# Editing a nanobody against a Kingella HigA antitoxin

The target is a HigA family addiction module antitoxin from Kingella, possibly one domain of it: MNSLLSAEPIHAGVILKSELAARGWTQNDLADIINRPPKTINQIITGKMGITADTAMQLSYALGISAETWLNLQSRYQLSLLAAESDKYADELHAFWATKCTISNGA

The starting nanobody is: EVQLVESGGGLVQPGGSLTLSCAASGFTFSSYTMAWYRQAPGKKRELVAYIFLSGYTDYMDSVKGRFTISRDNAKNSVYLQMNSLRAEDTAVYYCAKDSGGGGGGGDGGFDYWGQGTLVTVSS

The two are predicted to dock like this:
Amino acid sequence: MNSLLSAEPIHAGVILKSELAARGWTQNDLADIINRPPKTINQIITGKMGITADTAMQLSYALGISAETWLNLQSRYQLSLLAAESDKYADELHAFWATKCTISNGA
Amino acid sequence: EVQLVESGGGLVQPGGSLTLSCAASGFTFSSYTMAWYRQAPGKKRELVAYIFLSGYTDYMDSVKGRFTISRDNAKNSVYLQMNSLRAEDTAVYYCAKDSGGGGGGGDGGFDYWGQGTLVTVSS
Repeated sequence: MNSLLSAEPIHAGVILKSELAARGWTQNDLADIINRPPKTINQIITGKMGITADTAMQLSYALGISAETWLNLQSRYQLSLLAAESDKYADELHAFWATKCTISNGA
Repeated sequence: EVQLVESGGGLVQPGGSLTLSCAASGFTFSSYTMAWYRQAPGKKRELVAYIFLSGYTDYMDSVKGRFTISRDNAKNSVYLQMNSLRAEDTAVYYCAKDSGGGGGGGDGGFDYWGQGTLVTVSS
């Protein structure tokens, strides 16, 4: 079921929603603060749109969470979605290399 | 002025535990993300854990399950509970505040580090 991924990353939009709630802000409030369409904020929160560098900068001014932190949260989540597939390919490569090393050593 | 004062470091055996504390002043503590960083000799400073206003926490992979960050907004303090300590955890630990503005200020978007507290894990 799980290889016990080191983290249980969540989509940055879920975190953004929680940070707005902690401040008592609506999505429309944030949209007004950073001068973006409310639809854009909604799409980020629901996971339908990623956080661009420009949006991360705007969020940093509004929320006191740096742009780098936002982008790192997003990257970590995206990589977590691919972790199981990457492990499979790594196992196949390790098996291939083990075969090559055995042939060389068995001269 | 922003001040962060770390304490609780020391010498500990592998498998042992320590609790680090950071006392904060000079800013509205409850409005900012707080973090712990560490720096081993000859290594880059690295983010260990952070905690958001909402209570969301995250950890570097190597400490997850062993370390717990927490905060007490009434005491303007942030803590790092370190369990199952290993030799590679040896470092100076720093408390940090998220810069909050205009993109990445300081190391990894955090700035305003304290003096640090040394943790040595050695048999």

Numbering is sequential along each chain rather than by an antibody scheme. The site is mostly helical. In the nanobody's CDR2, Phe52 and Tyr56 cover a hydrophobic patch around target Ile15 and Leu73, Ser54 hydrogen-bonds to target Glu19, and Asp58 forms a salt bridge with target Arg76. The glycine-rich CDR3 runs past target Ser66 and Glu68.

Every structure here, and every gain, loss or tie, is computed rather than measured. Each mutant is built on the current lead and compared with it, beginning with the starting nanobody.

## 1. Leu53Trp/Gly101Leu

Leu53Trp/Gly101Leu makes predicted binding far weaker. Leu53 in CDR2 rests against target Ala22 and Arg23, while Gly101 in CDR3 grazes target Ser60 and Tyr61. The mutant cannot be placed reliably, perhaps because of added bulk at either position.

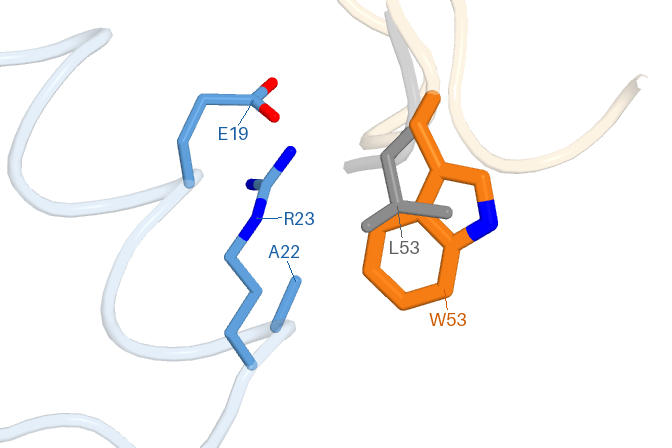
Leu53Trp beside target Glu19, Ala22 and Arg23, with the old side chain gray, the new one orange and target residues blue. Dashes in these pictures mark polar contacts in a single prediction; the description keeps to bonds found in a majority of the models.

## 2. Gly103Val

With Gly103Val, predicted affinity is about the same. This CDR3 valine packs against target Met57, and the loop gains backbone hydrogen bonds to target Ala67 and Glu68. Binder Asp98 loses its contact with target Ile65, which may offset those gains.

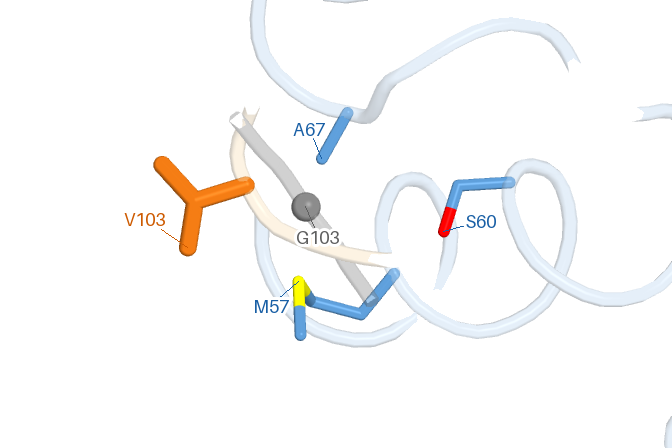
Gly103Val with target Met57, Ser60 and Ala67.

## 3. Gly102Met/Gly109Ser

The CDR3 pair Gly102Met/Gly109Ser leaves predicted binding essentially unchanged. Met102 lies against target Met57 and bonds backbone to backbone with target Glu68, while position 109 trades a hydrogen bond to that glutamate for one to target Ser66. Ordering such a flexible loop may cost what the new contacts return.

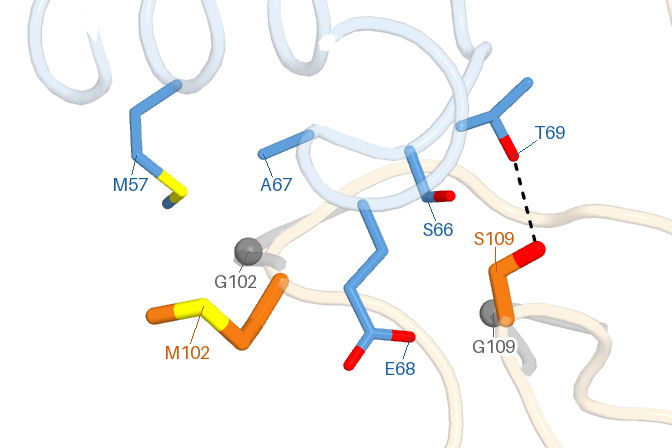
Gly102Met/Gly109Ser near target Met57, Ser66 and Glu68, with the old binder overlaid on the new pose.

## 4. Phe52Trp

The Phe52Trp mutant is predicted to bind more weakly. Phe52 sits among target Ile15, Glu19, Ile65, Thr69 and Leu73, and with tryptophan no dependable binding arrangement emerges. The larger ring probably fits this space poorly.

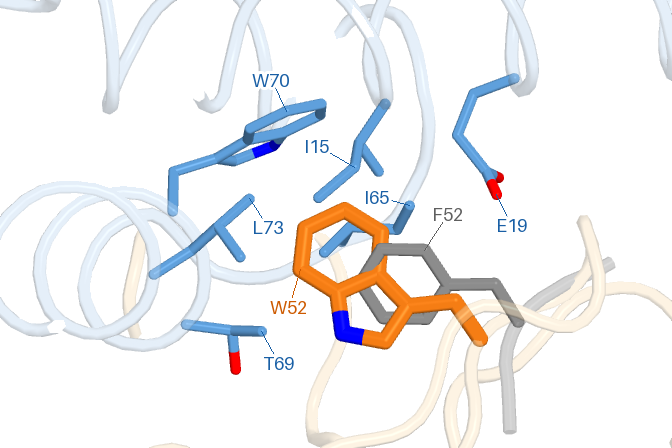
Phe52Trp among target Ile15, Glu19, Ile65, Thr69, Trp70 and Leu73.

## 5. Ser31Met

Ser31Met, in CDR1, is about neutral in the calculation. Methionine lies along target Arg23, which serine only brushes. Contact between two flexible side chains may be worth little.

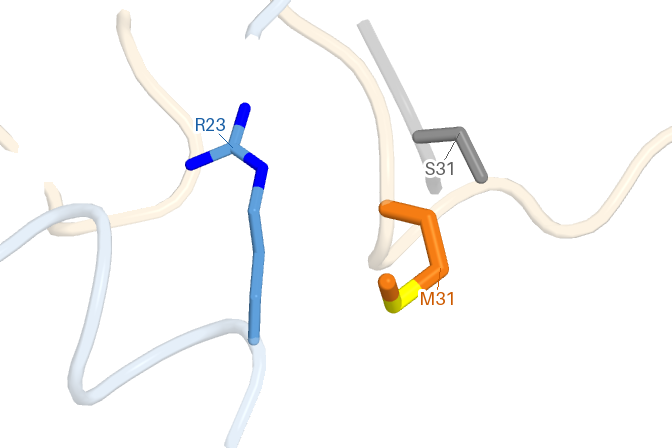
Ser31Met next to target Arg23.

## 6. Gly103Ala

Gly103Ala leaves predicted affinity roughly where it is. Where glycine only skims target Met57 and Ala67, the loop now adds backbone hydrogen bonds to target Ser66, Ala67 and Glu68. As with valine, extra bonds bring no clear benefit, and the starting nanobody remains the current lead.

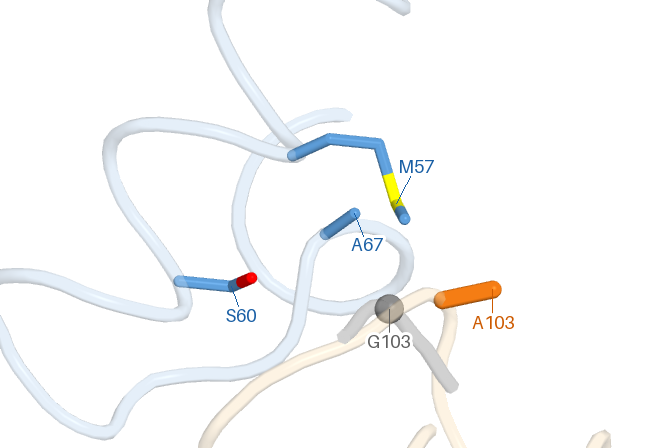
Gly103Ala with target Met57, Ser60 and Ala67.

## 7. Thr33Val/Ser99Ala

With Thr33Val/Ser99Ala, predicted binding is stronger, and this mutant becomes the current lead. In CDR1, valine swaps threonine's hydroxyl for a methyl and packs against target Ile65, previously just within reach. Position 99 in CDR3 stays in marginal contact with target Ser66.

The wider interface shifts too. Framework Leu47 meets target Arg76, CDR3 gains backbone hydrogen bonds to target Ser66 and Asn72, and binder Leu53 leaves target Ala22 and Arg23. The hydrophobic match at position 33 is a plausible cause, but neither edit is tested alone.

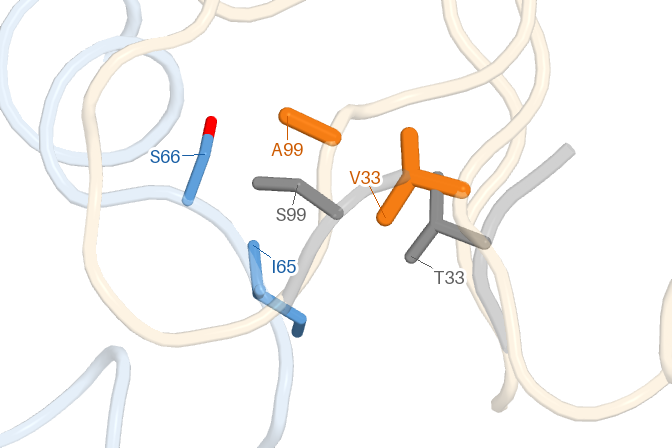
Thr33Val/Ser99Ala with target Ile65 and Ser66.

## 8. Tyr59Asn

Tyr59Asn is favored by the calculation and is carried forward. This CDR2 position hydrogen-bonds to target Arg76 through its backbone both before and after, so the contacts do not explain the gain.

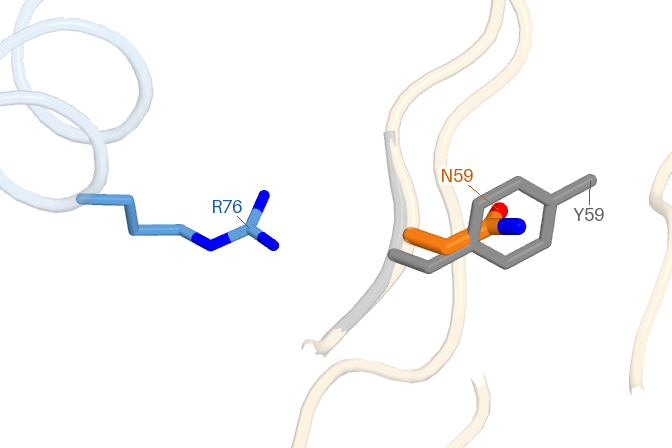
Tyr59Asn beside target Arg76.

## 9. Tyr56Phe

Tyr56Phe gives higher predicted affinity and joins the current lead. Both rings contact target Ile10, Val14, Ile15 and Ser18. Removing the hydroxyl may suit this largely nonpolar patch, even though binder Leu53 loses a backbone hydrogen bond to target Glu19.

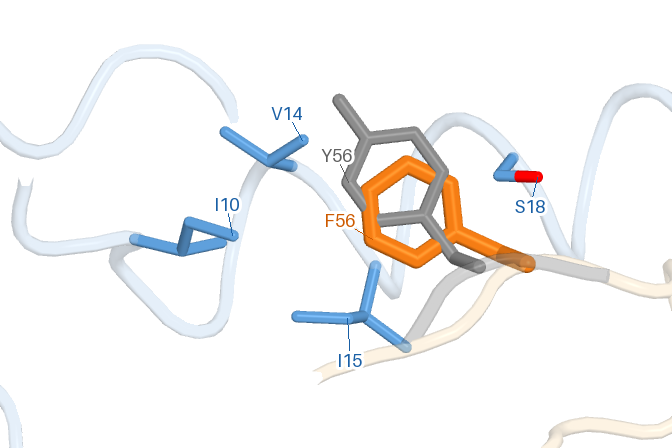
Tyr56Phe against target Ile10, Val14, Ile15 and Ser18.

## 10. Asp98Glu

For Asp98Glu, predicted affinity is far lower. Asp98 in CDR3 hydrogen-bonds to the backbone and side chain of target Ser66, and to target Thr69. Glutamate keeps the charge but yields no trustworthy complex, suggesting that this network depends on the shorter reach of aspartate.

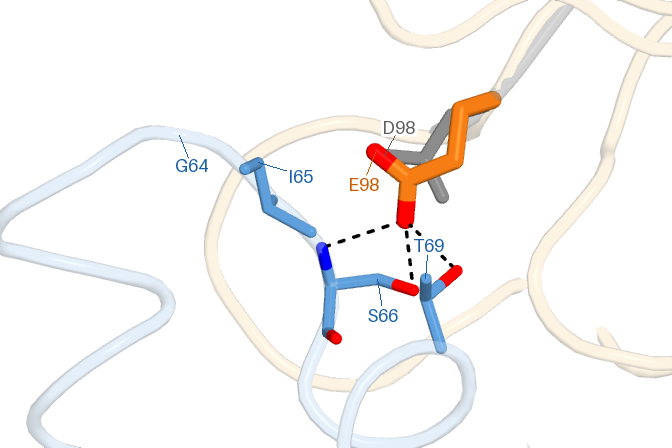
Asp98Glu with target Gly64, Ile65, Ser66 and Thr69.

## 11. Phe56Met

Phe56Met is predicted to bind about as tightly as the current lead. Methionine keeps contact with target Ile15 and Ser18 but gives up Ile10 and Val14. Elsewhere, binder Tyr50 gains a hydrogen bond to target Asn72 and binder Phe52 reaches target Ile65, possibly compensating. Phe56 stays.

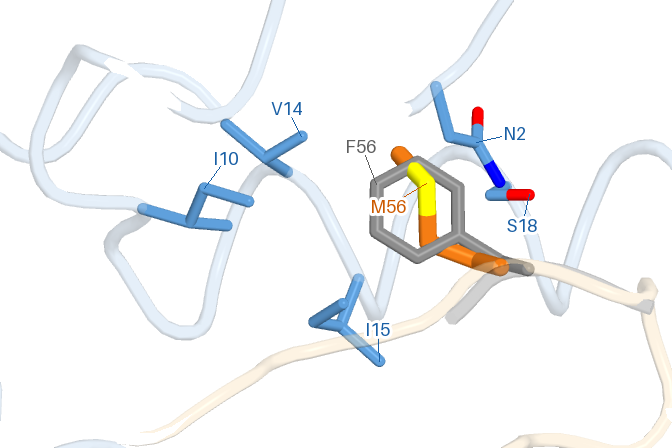
Phe56Met near target Ile10, Val14, Ile15 and Ser18.

## 12. Leu53Phe/Ser54Gly

Leu53Phe/Ser54Gly is disfavored by the calculation. Leu53, which by now rests on target Ile65, gives way to a ring against target Ala22 and Arg23. Gly54 bonds to target Ser18 and Glu19 through its backbone, but serine's side-chain hydrogen bonds and packing there disappear. That loss is a likely contributor, though the edits are not separated.

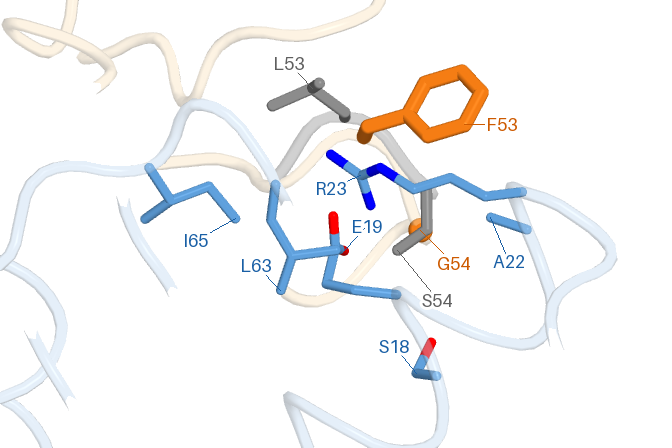
Leu53Phe/Ser54Gly with target Ser18, Glu19, Ala22, Arg23 and Ile65.

## 13. Leu53Thr/Gly101Pro

Leu53Thr/Gly101Pro makes little difference to predicted binding. Thr53 exchanges packing on target Ile65 for hydrogen bonds to target Glu19, and Pro101 settles against target Tyr61 and Gly64. Binder Tyr50 and Phe52 both lose target Thr69, so gains and losses may cancel.

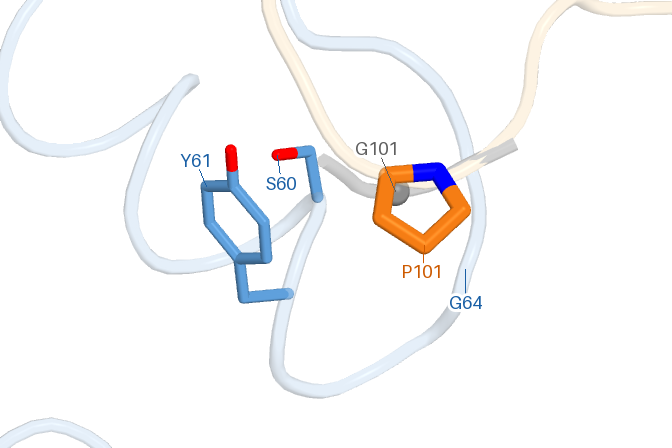
Gly101Pro beside target Ser60, Tyr61 and Gly64.

## 14. Gly105His

With Gly105His, predicted affinity holds about level. Glycine scarcely reaches target Glu68, whereas histidine hydrogen-bonds to it through both backbone and side chain. These CDR3 bonds may do little more than replace bonds to water.

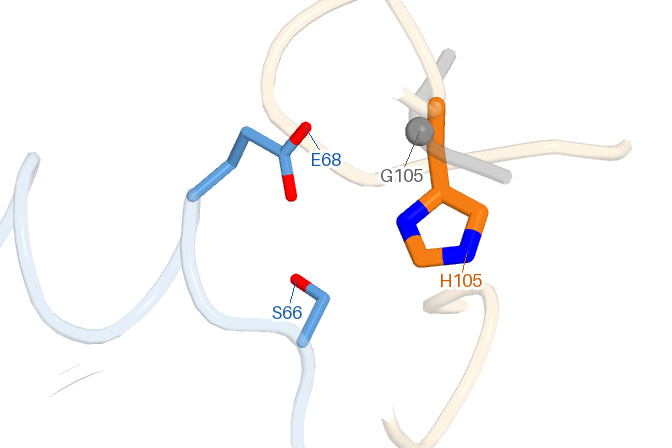
Gly105His with target Ser66 and Glu68.

## 15. Phe52Tyr/Gly101Ser

Phe52Tyr/Gly101Ser is predicted to bind far more weakly. Tyr52 retains target Ile15 and Leu73 but loses Glu19 and Thr69, while Ser101 bonds to the backbone of target Ser60 and touches target Tyr61. Binder Leu47 and Tyr50 also lose packing contacts. A poorly accommodated hydroxyl at position 52 would agree with the tryptophan result, but Ser101 may share the responsibility.

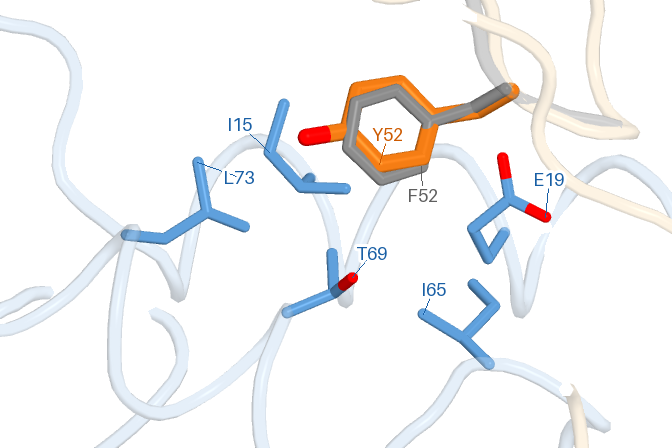
Phe52Tyr among target Ile15, Glu19, Ile65, Thr69 and Leu73.

## 16. Leu53Asn/Asp58Tyr

Leu53Asn/Asp58Tyr is neither clearly favored nor disfavored by the calculation. Asn53 lets go of target Ile65, and Tyr58 replaces the salt bridge to target Arg76 with packing on that arginine and target Leu73. The ring may be able to stand in for the charge pair.

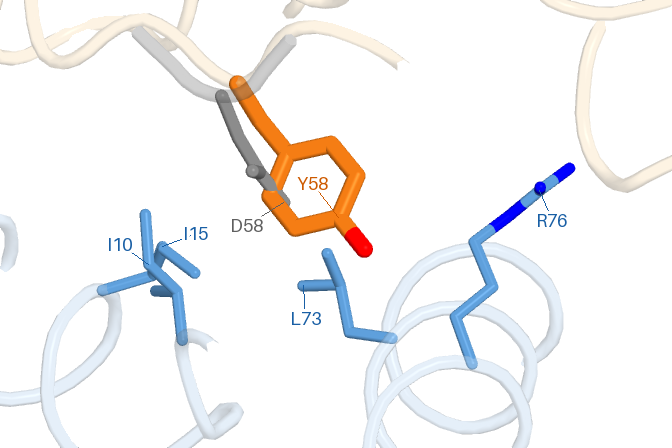
Asp58Tyr with target Ile10, Ile15, Leu73 and Arg76.

## 17. Gly109Glu

Gly109Glu lowers predicted affinity. Glycine's backbone hydrogen bond to target Ser66 is lost, and glutamate instead bonds to target Asn72 and lies against target Glu68. Since serine is tolerated here in an earlier pair, neighboring negative charges are a likelier problem than the loss of glycine itself.

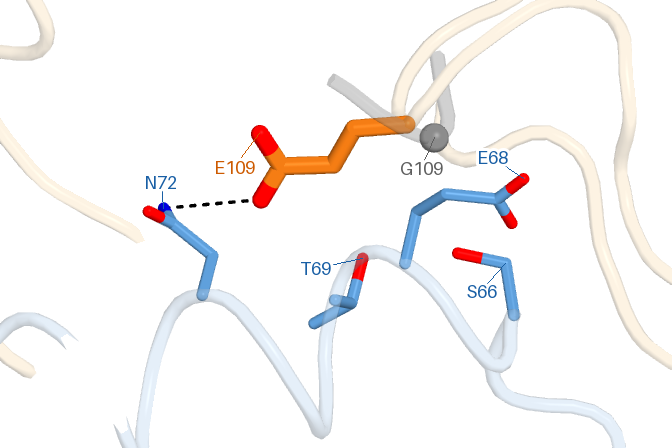
Gly109Glu near target Ser66, Glu68, Thr69 and Asn72.

## 18. Asn59Trp

With Asn59Trp, predicted binding is weaker. In the current lead Asn59 only grazes target Arg76, as does the tryptophan, so the contacts offer no explanation. Both aromatics tried here fare worse than asparagine, hinting that bulk is unwelcome.

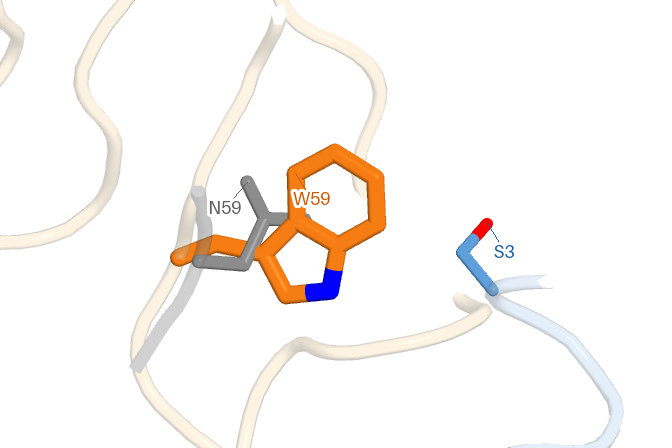
Asn59Trp with target Ser3.

## The final design and what this target wants

The best design is mutant 9, which carries Thr33Val/Tyr56Phe/Tyr59Asn/Ser99Ala and is predicted to bind far more tightly than the start, with a confidently modelled interface.

Its sequence is: EVQLVESGGGLVQPGGSLTLSCAASGFTFSSYVMAWYRQAPGKKRELVAYIFLSGFTDNMDSVKGRFTISRDNAKNSVYLQMNSLRAEDTAVYYCAKDAGGGGGGGDGGFDYWGQGTLVTVSS

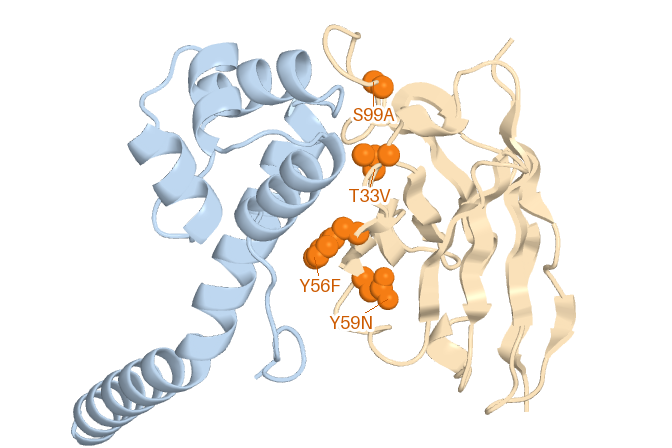
The final complex, with the target pale blue, the binder pale orange and side chains that differ from the start as orange spheres.

The predictions favor closely fitted hydrophobic side chains over the target's nonpolar surface. Binder Phe52 covers target Ile15, Thr69 and Leu73, with binder Tyr50 alongside, and Val33 meets target Ile65. Position 56 does best with phenylalanine or methionine.

Around that core, they favor short polar side chains: Ser54 for target Ser18 and Glu19, and especially Asp98 for target Ser66 and Thr69. Asparagine is preferred to an aromatic at binder position 59, while positions 53 and 58 accept some variety in paired edits.

The calculations argue against enlarging binder Phe52, lengthening Asp98 or placing a negative charge beside target Glu68. Extra contacts from the glycine-rich middle of CDR3 bring no clear gain in predicted affinity, so the fit of the core deserves attention first.